Our target is NatC, a eukaryotic N-terminal methionine N(alpha)-acetyltransferase, or possibly one domain of it: MSQSPITYVPYENEHQLPAIIRLIENDLSEPYSVYTYRYFIHNWPHLCFLAMDKETCVGVIICKLDPHKDRQRGYIAMLAVAKDYRKRAIGSTLVEKAVHAMKKEKADEVVLETEFTNLGALGLYQRLGFIKDKRLYRYYLNGVDAFRLKLFCRTMVKD

Our starting design is a 63-residue minibinder: ESWMFPWTHRRNALFFAVEEYARRHGLDVDAVFDDLFNTGIANDYEAVLDKFGDELREILKKY

The two are predicted to dock like this:
Amino acid sequence: MSQSPITYVPYENEHQLPAIIRLIENDLSEPYSVYTYRYFIHNWPHLCFLAMDKETCVGVIICKLDPHKDRQRGYIAMLAVAKDYRKRAIGSTLVEKAVHAMKKEKADEVVLETEFTNLGALGLYQRLGFIKDKRLYRYYLNGVDAFRLKLFCRTMVKD
Amino acid sequence: ESWMFPWTHRRNALFFAVEEYARRHGLDVDAVFDDLFNTGIANDYEAVLDKFGDELREILKKY
């Protein structure tokens, strides 16, 4: 009886945006313009998912899907889960839903960057099959390195 | 070209620069961005630079 169920819904309208921004600002390594959020949501609203505890947004994932060289590359731009809701597999579920949606749209790979010291994020993504692709020197404005993580989406393709 | 910022961060800096440009000129920031999004210009980094000219490029240097 200690926990209510979490529901997962795609982004539907801009009334959801203030809650999304507040949630992500708690975890940001550097500030984002509100129009950066709108860029992703205007172009790929169907790749943005919210985790809801009743009427409260407690988790969010924001993605894009774009050509990169000769591939379709999914990109996880932002993932956040409210502090009091961590350890309930909400982050993993959000990633799984986003990856599933990107695969349905023919993504060949999904990538993201995270601070190299973010062991929680590294563990989450590695358990979902992401691998460390490269380390990016002083990637963030505060001088922190990042890992780029990559998931190969096509398990049946052997070229 | 060396990659110091991800695509998201580079575009984020551009949007902060547009916000500052709008403030300097007394423009409604939301209206400026509504126009960029509705015309599709926001999706093309170079098109944004061309729309606002050299002043935007100068502002962008501090990001």
């Amino acid at each position: 009886m200690s926990q209510s169920p979490i529901t997962y819904v795609p982004y539907e309208n801009e009334h959801q945006l203030p809650a999304i921004i507040r949630l992500i600002e708690n975890d940001l390594s550097e500030p984002y313009s509100v129009y950066t959020y709108r860029y992703f949501i205007h172009n790929w609203p169907h790749l943005c998912f919210l985790a809801m505890d009743k009427e409260t947004c407690v988790g969010v994932i924001i993605c894009k899907l774009d050509p990169h060289k000769d591939r379709q590359r999914g990109y996880i731009a932002m993932l956040a889960v409210a502090k009091d809701y961590r350890k309930r597999a909400i982050g993993s579920t959000l990633v799984e839903k986003a990856v599933h949606a990107m695969k349905k749209e023919k993504a060949d790979e999904v990538v993201l960057e995270t601070e190299f010291t973010n062991l929680g994020a590294l563990g989450l993504y590695q358990r979902l099959g992401f691998i460390k692709d490269k380390r990016l020197y002083r990637y963030y404005l505060n001088g922190v390195d990042a890992f780029r993580l990559k998931l190969f989406c096509r398990t049946m393709v052997k070229d | 070209e060396s990659w110091m910022f991800p695509w998201t961060h580079r575009r984020n800096a551009l949007f902060f620069a547009v916000e500052e440009y709008a403030r300097r000129h007394g423009l409604d920031v939301d209206a400026v961005f509504d126009d960029l999004f509705n015309t599709g210009i926001a999706n093309d980094y170079e098109a944004v630079l061309d729309k606002f000219g050299d002043e935007l490029r100068e502002i962008l240097k501090k990001y």

The site centers on a target helix bearing Tyr35, Thr36, Arg38, Tyr39, Phe40 and His42. Around it lie the target's loop from Ser29 to Ser33, strands carrying Tyr75 and Glu113, and another loop from Tyr137 to Leu141. The binder meets this tyrosine-rich surface with two helices. Every structure here is modeled, so each effect on binding is a prediction rather than a measurement. We build each variant from the best design so far, the working design, and compare the two.

We begin with His9→Ile in the binder's first helix and Phe37→Leu in its second. Predicted binding is essentially unchanged. Ile9 keeps only target Tyr140, giving up Tyr32 and a hydrogen bond to Glu30. Leu37 still touches target Arg38, Tyr39 and His42 but misses Tyr35, and the binder shifts. The contacts do not explain why these losses cost so little. We keep neither replacement.

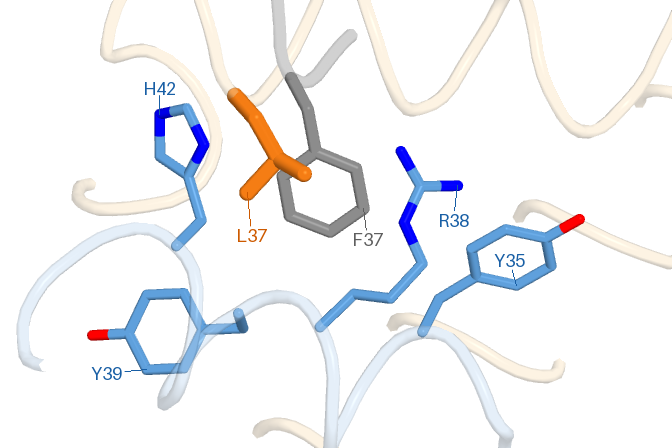
Phe37→Leu beside target Tyr35, Arg38, Tyr39 and His42, with the old side chain gray, the new one orange and target residues blue. Dashes in these pictures mark polar contacts in a single prediction; the text counts only contacts that most of the models share.

Pairing Pro6→Arg in the first helix with Phe33→Val in the second is predicted to diminish binding. Pro6 only grazes the target, while Phe33 rests against target Tyr35. The variant cannot be placed reliably, so we have no new contacts to read and cannot divide the blame.

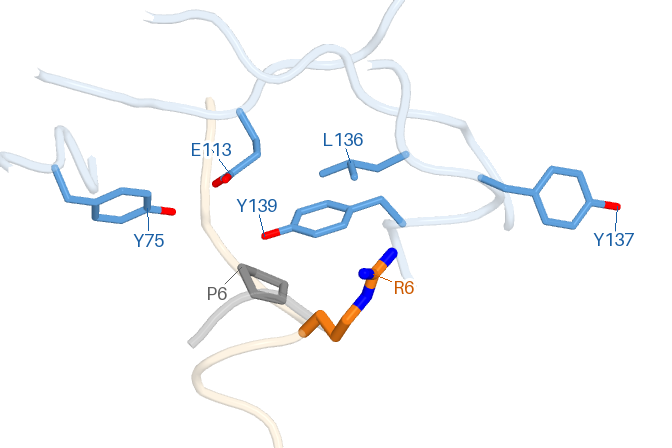
Pro6→Arg with target Tyr75, Glu113, Tyr137 and Tyr139.

Glu1→Ser, at the binder's N-terminus, leaves predicted binding about the same. The glutamate has no lasting partner, and the serine just brushes target Asp27. The binder shifts, bringing its Trp3 and Met4 against target Leu79 and Tyr32 with no clear benefit, so the starting design stays.

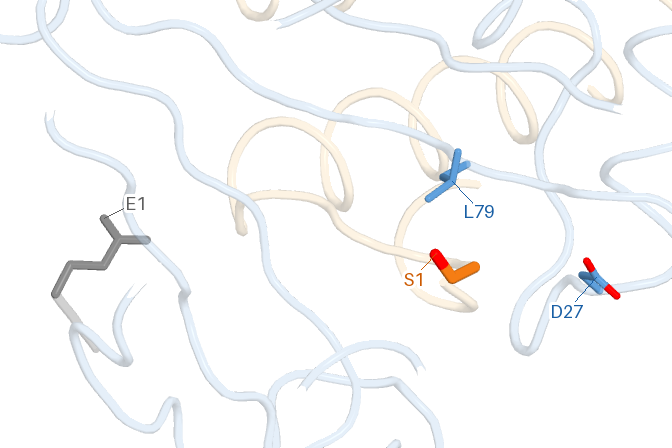
Glu1→Ser near target Asp27 and Leu79, with the old binder superimposed on the new pose.

With Arg11→Leu, in the first helix, predicted binding is improved. Both side chains lie against target Tyr39, and binder Trp7 now also reaches target Phe40. A compact nonpolar side chain probably suits this aromatic patch better than a long, charged one. This becomes the working design.

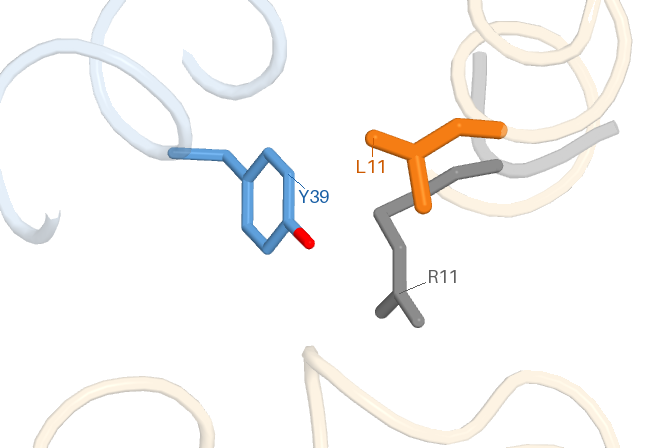
Arg11→Leu beside target Tyr39.

Next, Glu1→Ser returns alongside Thr8→Leu in the first helix, and the pair is expected to enhance affinity. Ser1 only skims the target. Leu8 keeps threonine's partners, target Tyr32 and Phe40, while binder Trp7 leaves target Tyr39 and hydrogen bonds to Tyr75. Since the serine alone makes little difference in the earlier variant, leucine is the likelier cause, perhaps by filling the space between the rings more fully. Both replacements go forward.

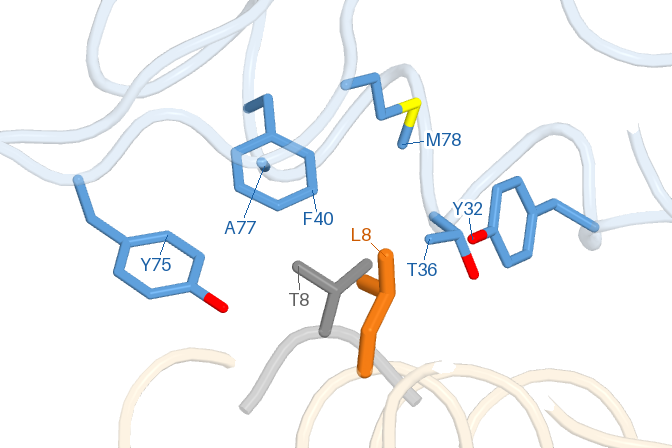
Thr8→Leu among target Tyr32, Thr36, Phe40 and Tyr75.

Ile41→Met, in a binder loop, is predicted to be harmless but offers no gain. Neither side chain holds a steady contact with the target. Nearby binder residues pick up contacts with target Tyr39 and His42, to no evident effect, and we keep isoleucine.

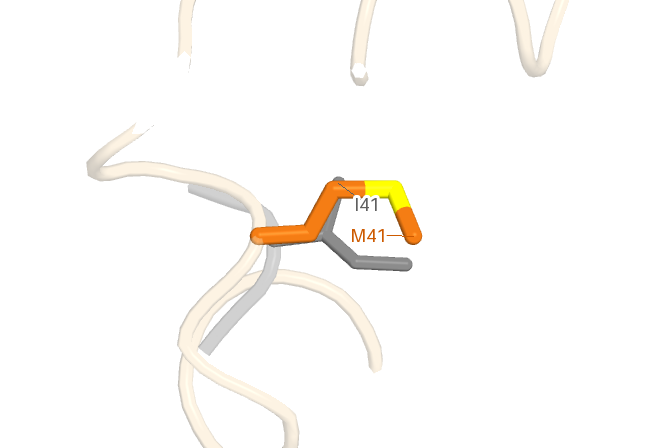
Ile41→Met, with no target residue close enough to draw.

A variant carrying Phe37→Asp is less likely to bind, by the model. The phenylalanine lies against target Tyr35, Arg38, Tyr39 and His42, and its backbone hydrogen bonds to that histidine. Aspartate holds none of these. The binder shifts, and its Asp34 loses a salt bridge to target Arg38. Even near an arginine, a small acid seems a poor substitute for a broad nonpolar surface.

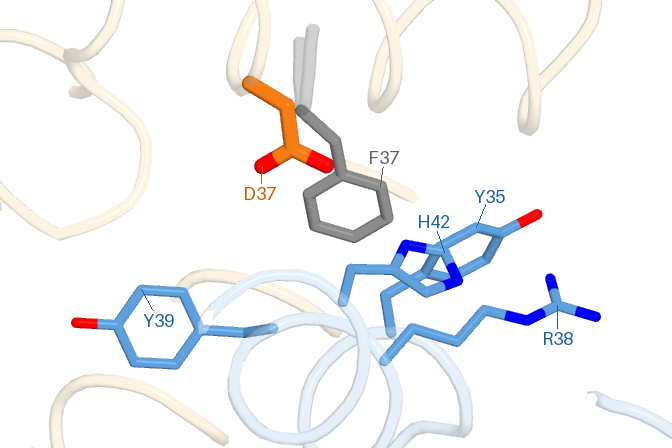
Phe37→Asp with target Tyr35, Arg38, Tyr39 and His42.

Back in the first helix, Leu8→Tyr is expected to reduce affinity. The tyrosine retains target Tyr32 and Phe40, adds a hydrogen bond to Tyr32 and reaches Tyr75, so the contacts alone do not explain the result. The binder does move, which suggests that the larger ring fits only at some cost.

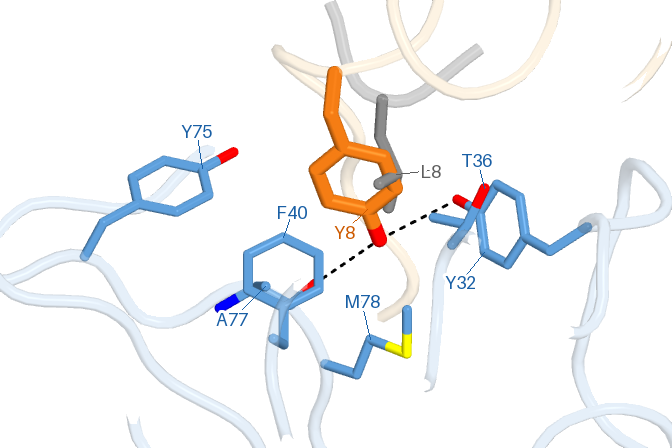
Leu8→Tyr among target Tyr32, Phe40, Tyr75 and Met78.

For Phe37→Tyr, predicted binding is roughly unchanged. The new ring still covers target Arg38, Tyr39 and His42, and the residue hydrogen bonds to the backbone of target Tyr35, although binder Asp34 loses its salt bridge. Preserving most of the packing appears to be enough. The working design keeps phenylalanine.

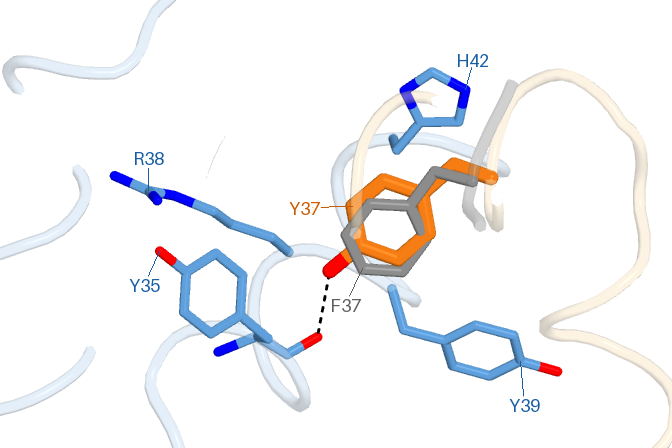
Phe37→Tyr with target Tyr35, Arg38, Tyr39 and His42.

Glu19→Arg reverses a charge in the first helix and is predicted to be harmful. Glutamate hydrogen bonds to target Ser33 and leans on Tyr35, whereas arginine finds no stable partner. Binder Asp30 also loses its salt bridge to target Arg38. An acid plausibly fits here because it can accept a hydrogen bond from serine, and because the start of a helix, which this part of the target forms, tends to favor negative charge.

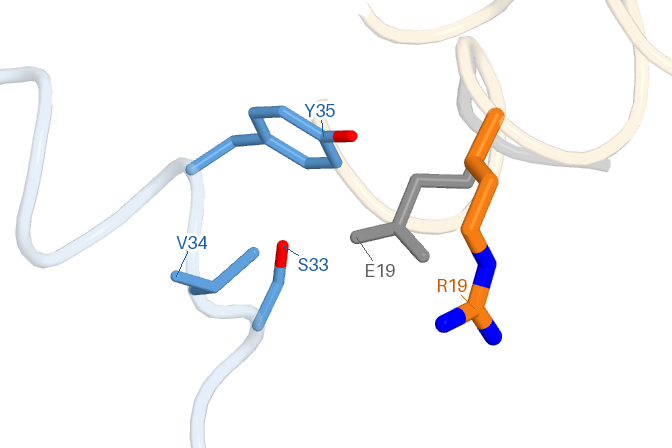
Glu19→Arg near target Ser33, Val34 and Tyr35.

One turn earlier in that helix, Phe15→Leu is predicted to diminish binding. Phenylalanine spans target Tyr35, Thr36 and Tyr39, while leucine reaches only the first two, and binder Glu19 loses its bond to target Ser33. New contacts from binder Met4 and Phe5 do not make up the difference. The ring's full reach seems to matter.

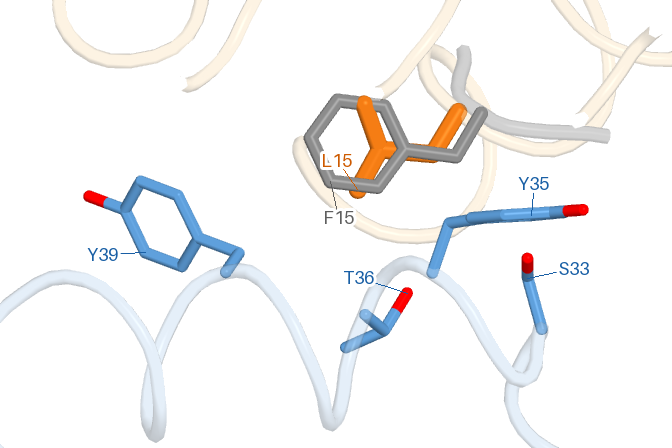
Phe15→Leu with target Ser33, Tyr35, Thr36 and Tyr39.

With Phe37→Ser, predicted binding is reduced. Serine keeps none of the ring's four partners, and the salt bridge from binder Asp34 disappears again. Because a small neutral residue shares aspartate's fate, lost packing is a better common explanation than charge.

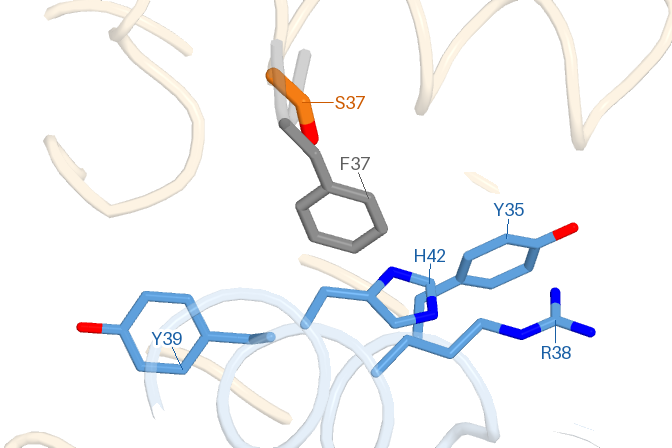
Phe37→Ser with target Tyr35, Arg38, Tyr39 and His42.

Combining Phe33→Met with Ala42→Tyr, in the loop after the second helix, is expected to reduce affinity sharply. Met33 still touches target Tyr35. Tyr42 settles against target Tyr39, which alanine hardly reaches, and hydrogen bonds to target Asn43. Elsewhere, however, binder Asp30 and Asp34 both lose their salt bridges to target Arg38, and binder Phe37 loses its packing against target His42. Those losses may explain the drop, but we cannot assign it to either replacement.

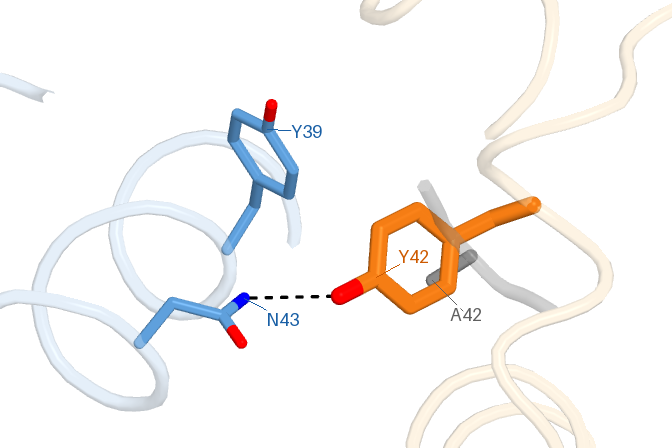
Ala42→Tyr beside target Tyr39 and Asn43.

Asn12→Ile and Phe15→Gln, both in the first helix, give a variant that the model finds far less likely to bind. In the working design, Asn12 touches target Tyr32 and hydrogen bonds to Thr36 and the Ser33 backbone, while Phe15 covers the target helix. The variant has no trustworthy placement. Isoleucine's side chain cannot form those bonds and glutamine lacks the ring, so either or both could be responsible.

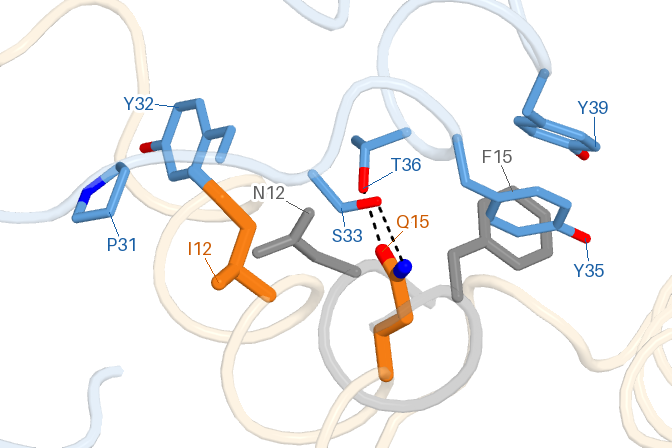
Asn12→Ile and Phe15→Gln with target Pro31, Tyr32, Ser33, Tyr35, Thr36 and Tyr39.

Together, Leu8→Tyr and Phe37→Gln are predicted to be very harmful. Tyr8 again adds target Tyr75 to leucine's partners, but Gln37 retains none of phenylalanine's. The binder shifts, its Trp7 lets go of target Tyr75, and its Asp34 parts from target Arg38. Tyr8 is unfavorable on its own, and losing the packing at position 37 probably compounds the damage.

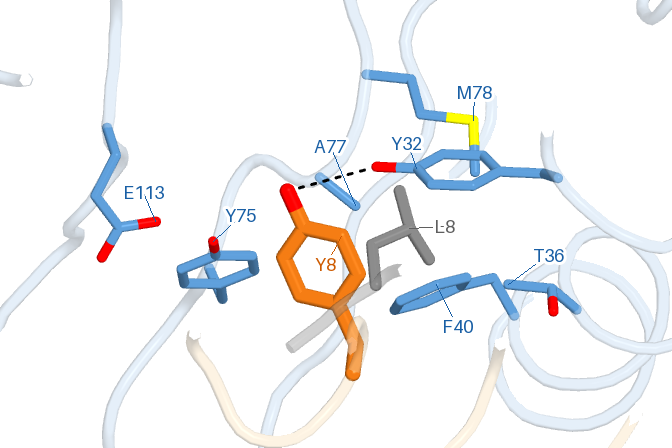
Leu8→Tyr among target Tyr32, Phe40, Tyr75 and Glu113.

Pro6→Arg, now by itself, is predicted to boost binding. In the working design, proline rests against target Tyr139 and Tyr140. Arginine stays against Tyr139 and hydrogen bonds to the backbone of target Arg138 and Tyr139, and its own backbone also bonds to Tyr139. Binder Phe5 gains target Tyr75, Leu112 and Glu113, though binder Trp7 loses its hydrogen bond to Tyr75. The benefit plausibly comes from hydrogen bond donors, which proline lacks entirely. This casts suspicion on Phe33→Val in the earlier pairing, although the surrounding sequence differs. We keep Arg6.

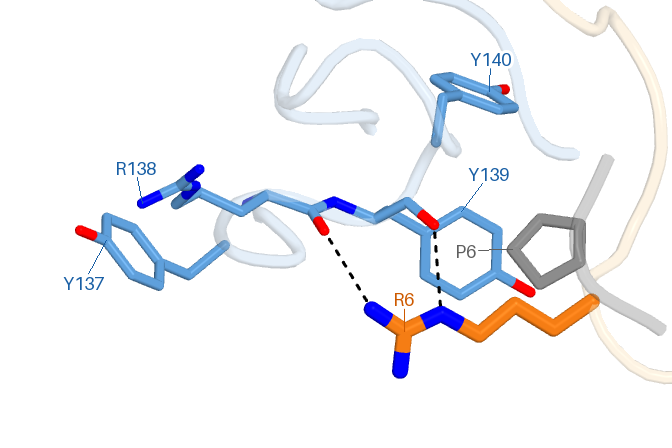
Pro6→Arg beside target Tyr137, Arg138, Tyr139 and Tyr140.

The best design of the series therefore carries Glu1→Ser, Pro6→Arg, Thr8→Leu and Arg11→Leu, and its predicted binding is greatly improved over the start, with a confidently modeled interface. Here is its sequence: SSWMFRWLHRLNALFFAVEEYARRHGLDVDAVFDDLFNTGIANDYEAVLDKFGDELREILKKY

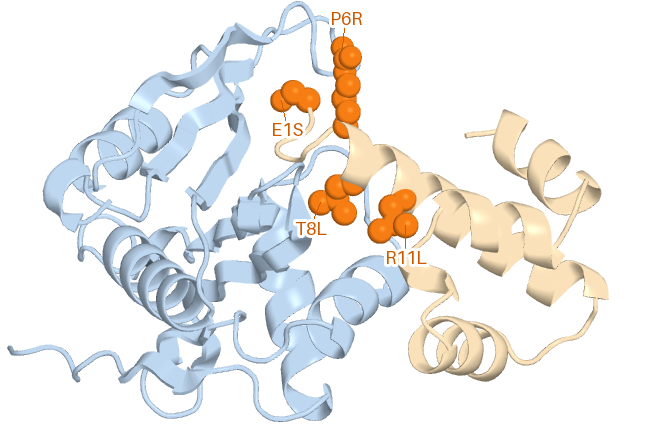
The whole final complex, with the target pale blue, the binder pale orange and side chains that differ from the start as orange spheres.

So what does this target want? Along the binder's first helix, the predictions favor arginine at position 6, bonding to the target backbone at Arg138 and Tyr139, and leucines at 8 and 11, against target Phe40 and Tyr39. They favor phenylalanine at 15 across the target helix and glutamate at 19 beside target Ser33. Binder Asn12 looks worth keeping for its hydrogen bonds, though it is never replaced alone. Binder Phe5, Trp7 and Phe16 add aromatic contacts that no variant tests.

On the second helix, the predictions favor a large side chain with a nonpolar face at 37: phenylalanine or tyrosine, with leucine tolerated in one pairing. Less directly, they support keeping binder Phe33 against target Tyr35, and binder Asp30 and Asp34 paired with target Arg38. Binder positions 1 and 41 seem indifferent to the replacements tried. The choices to avoid, by the model, are aspartate, serine and probably glutamine at 37, arginine at 19, leucine at 15 and tyrosine at 8, where extra contacts come with weaker predicted binding.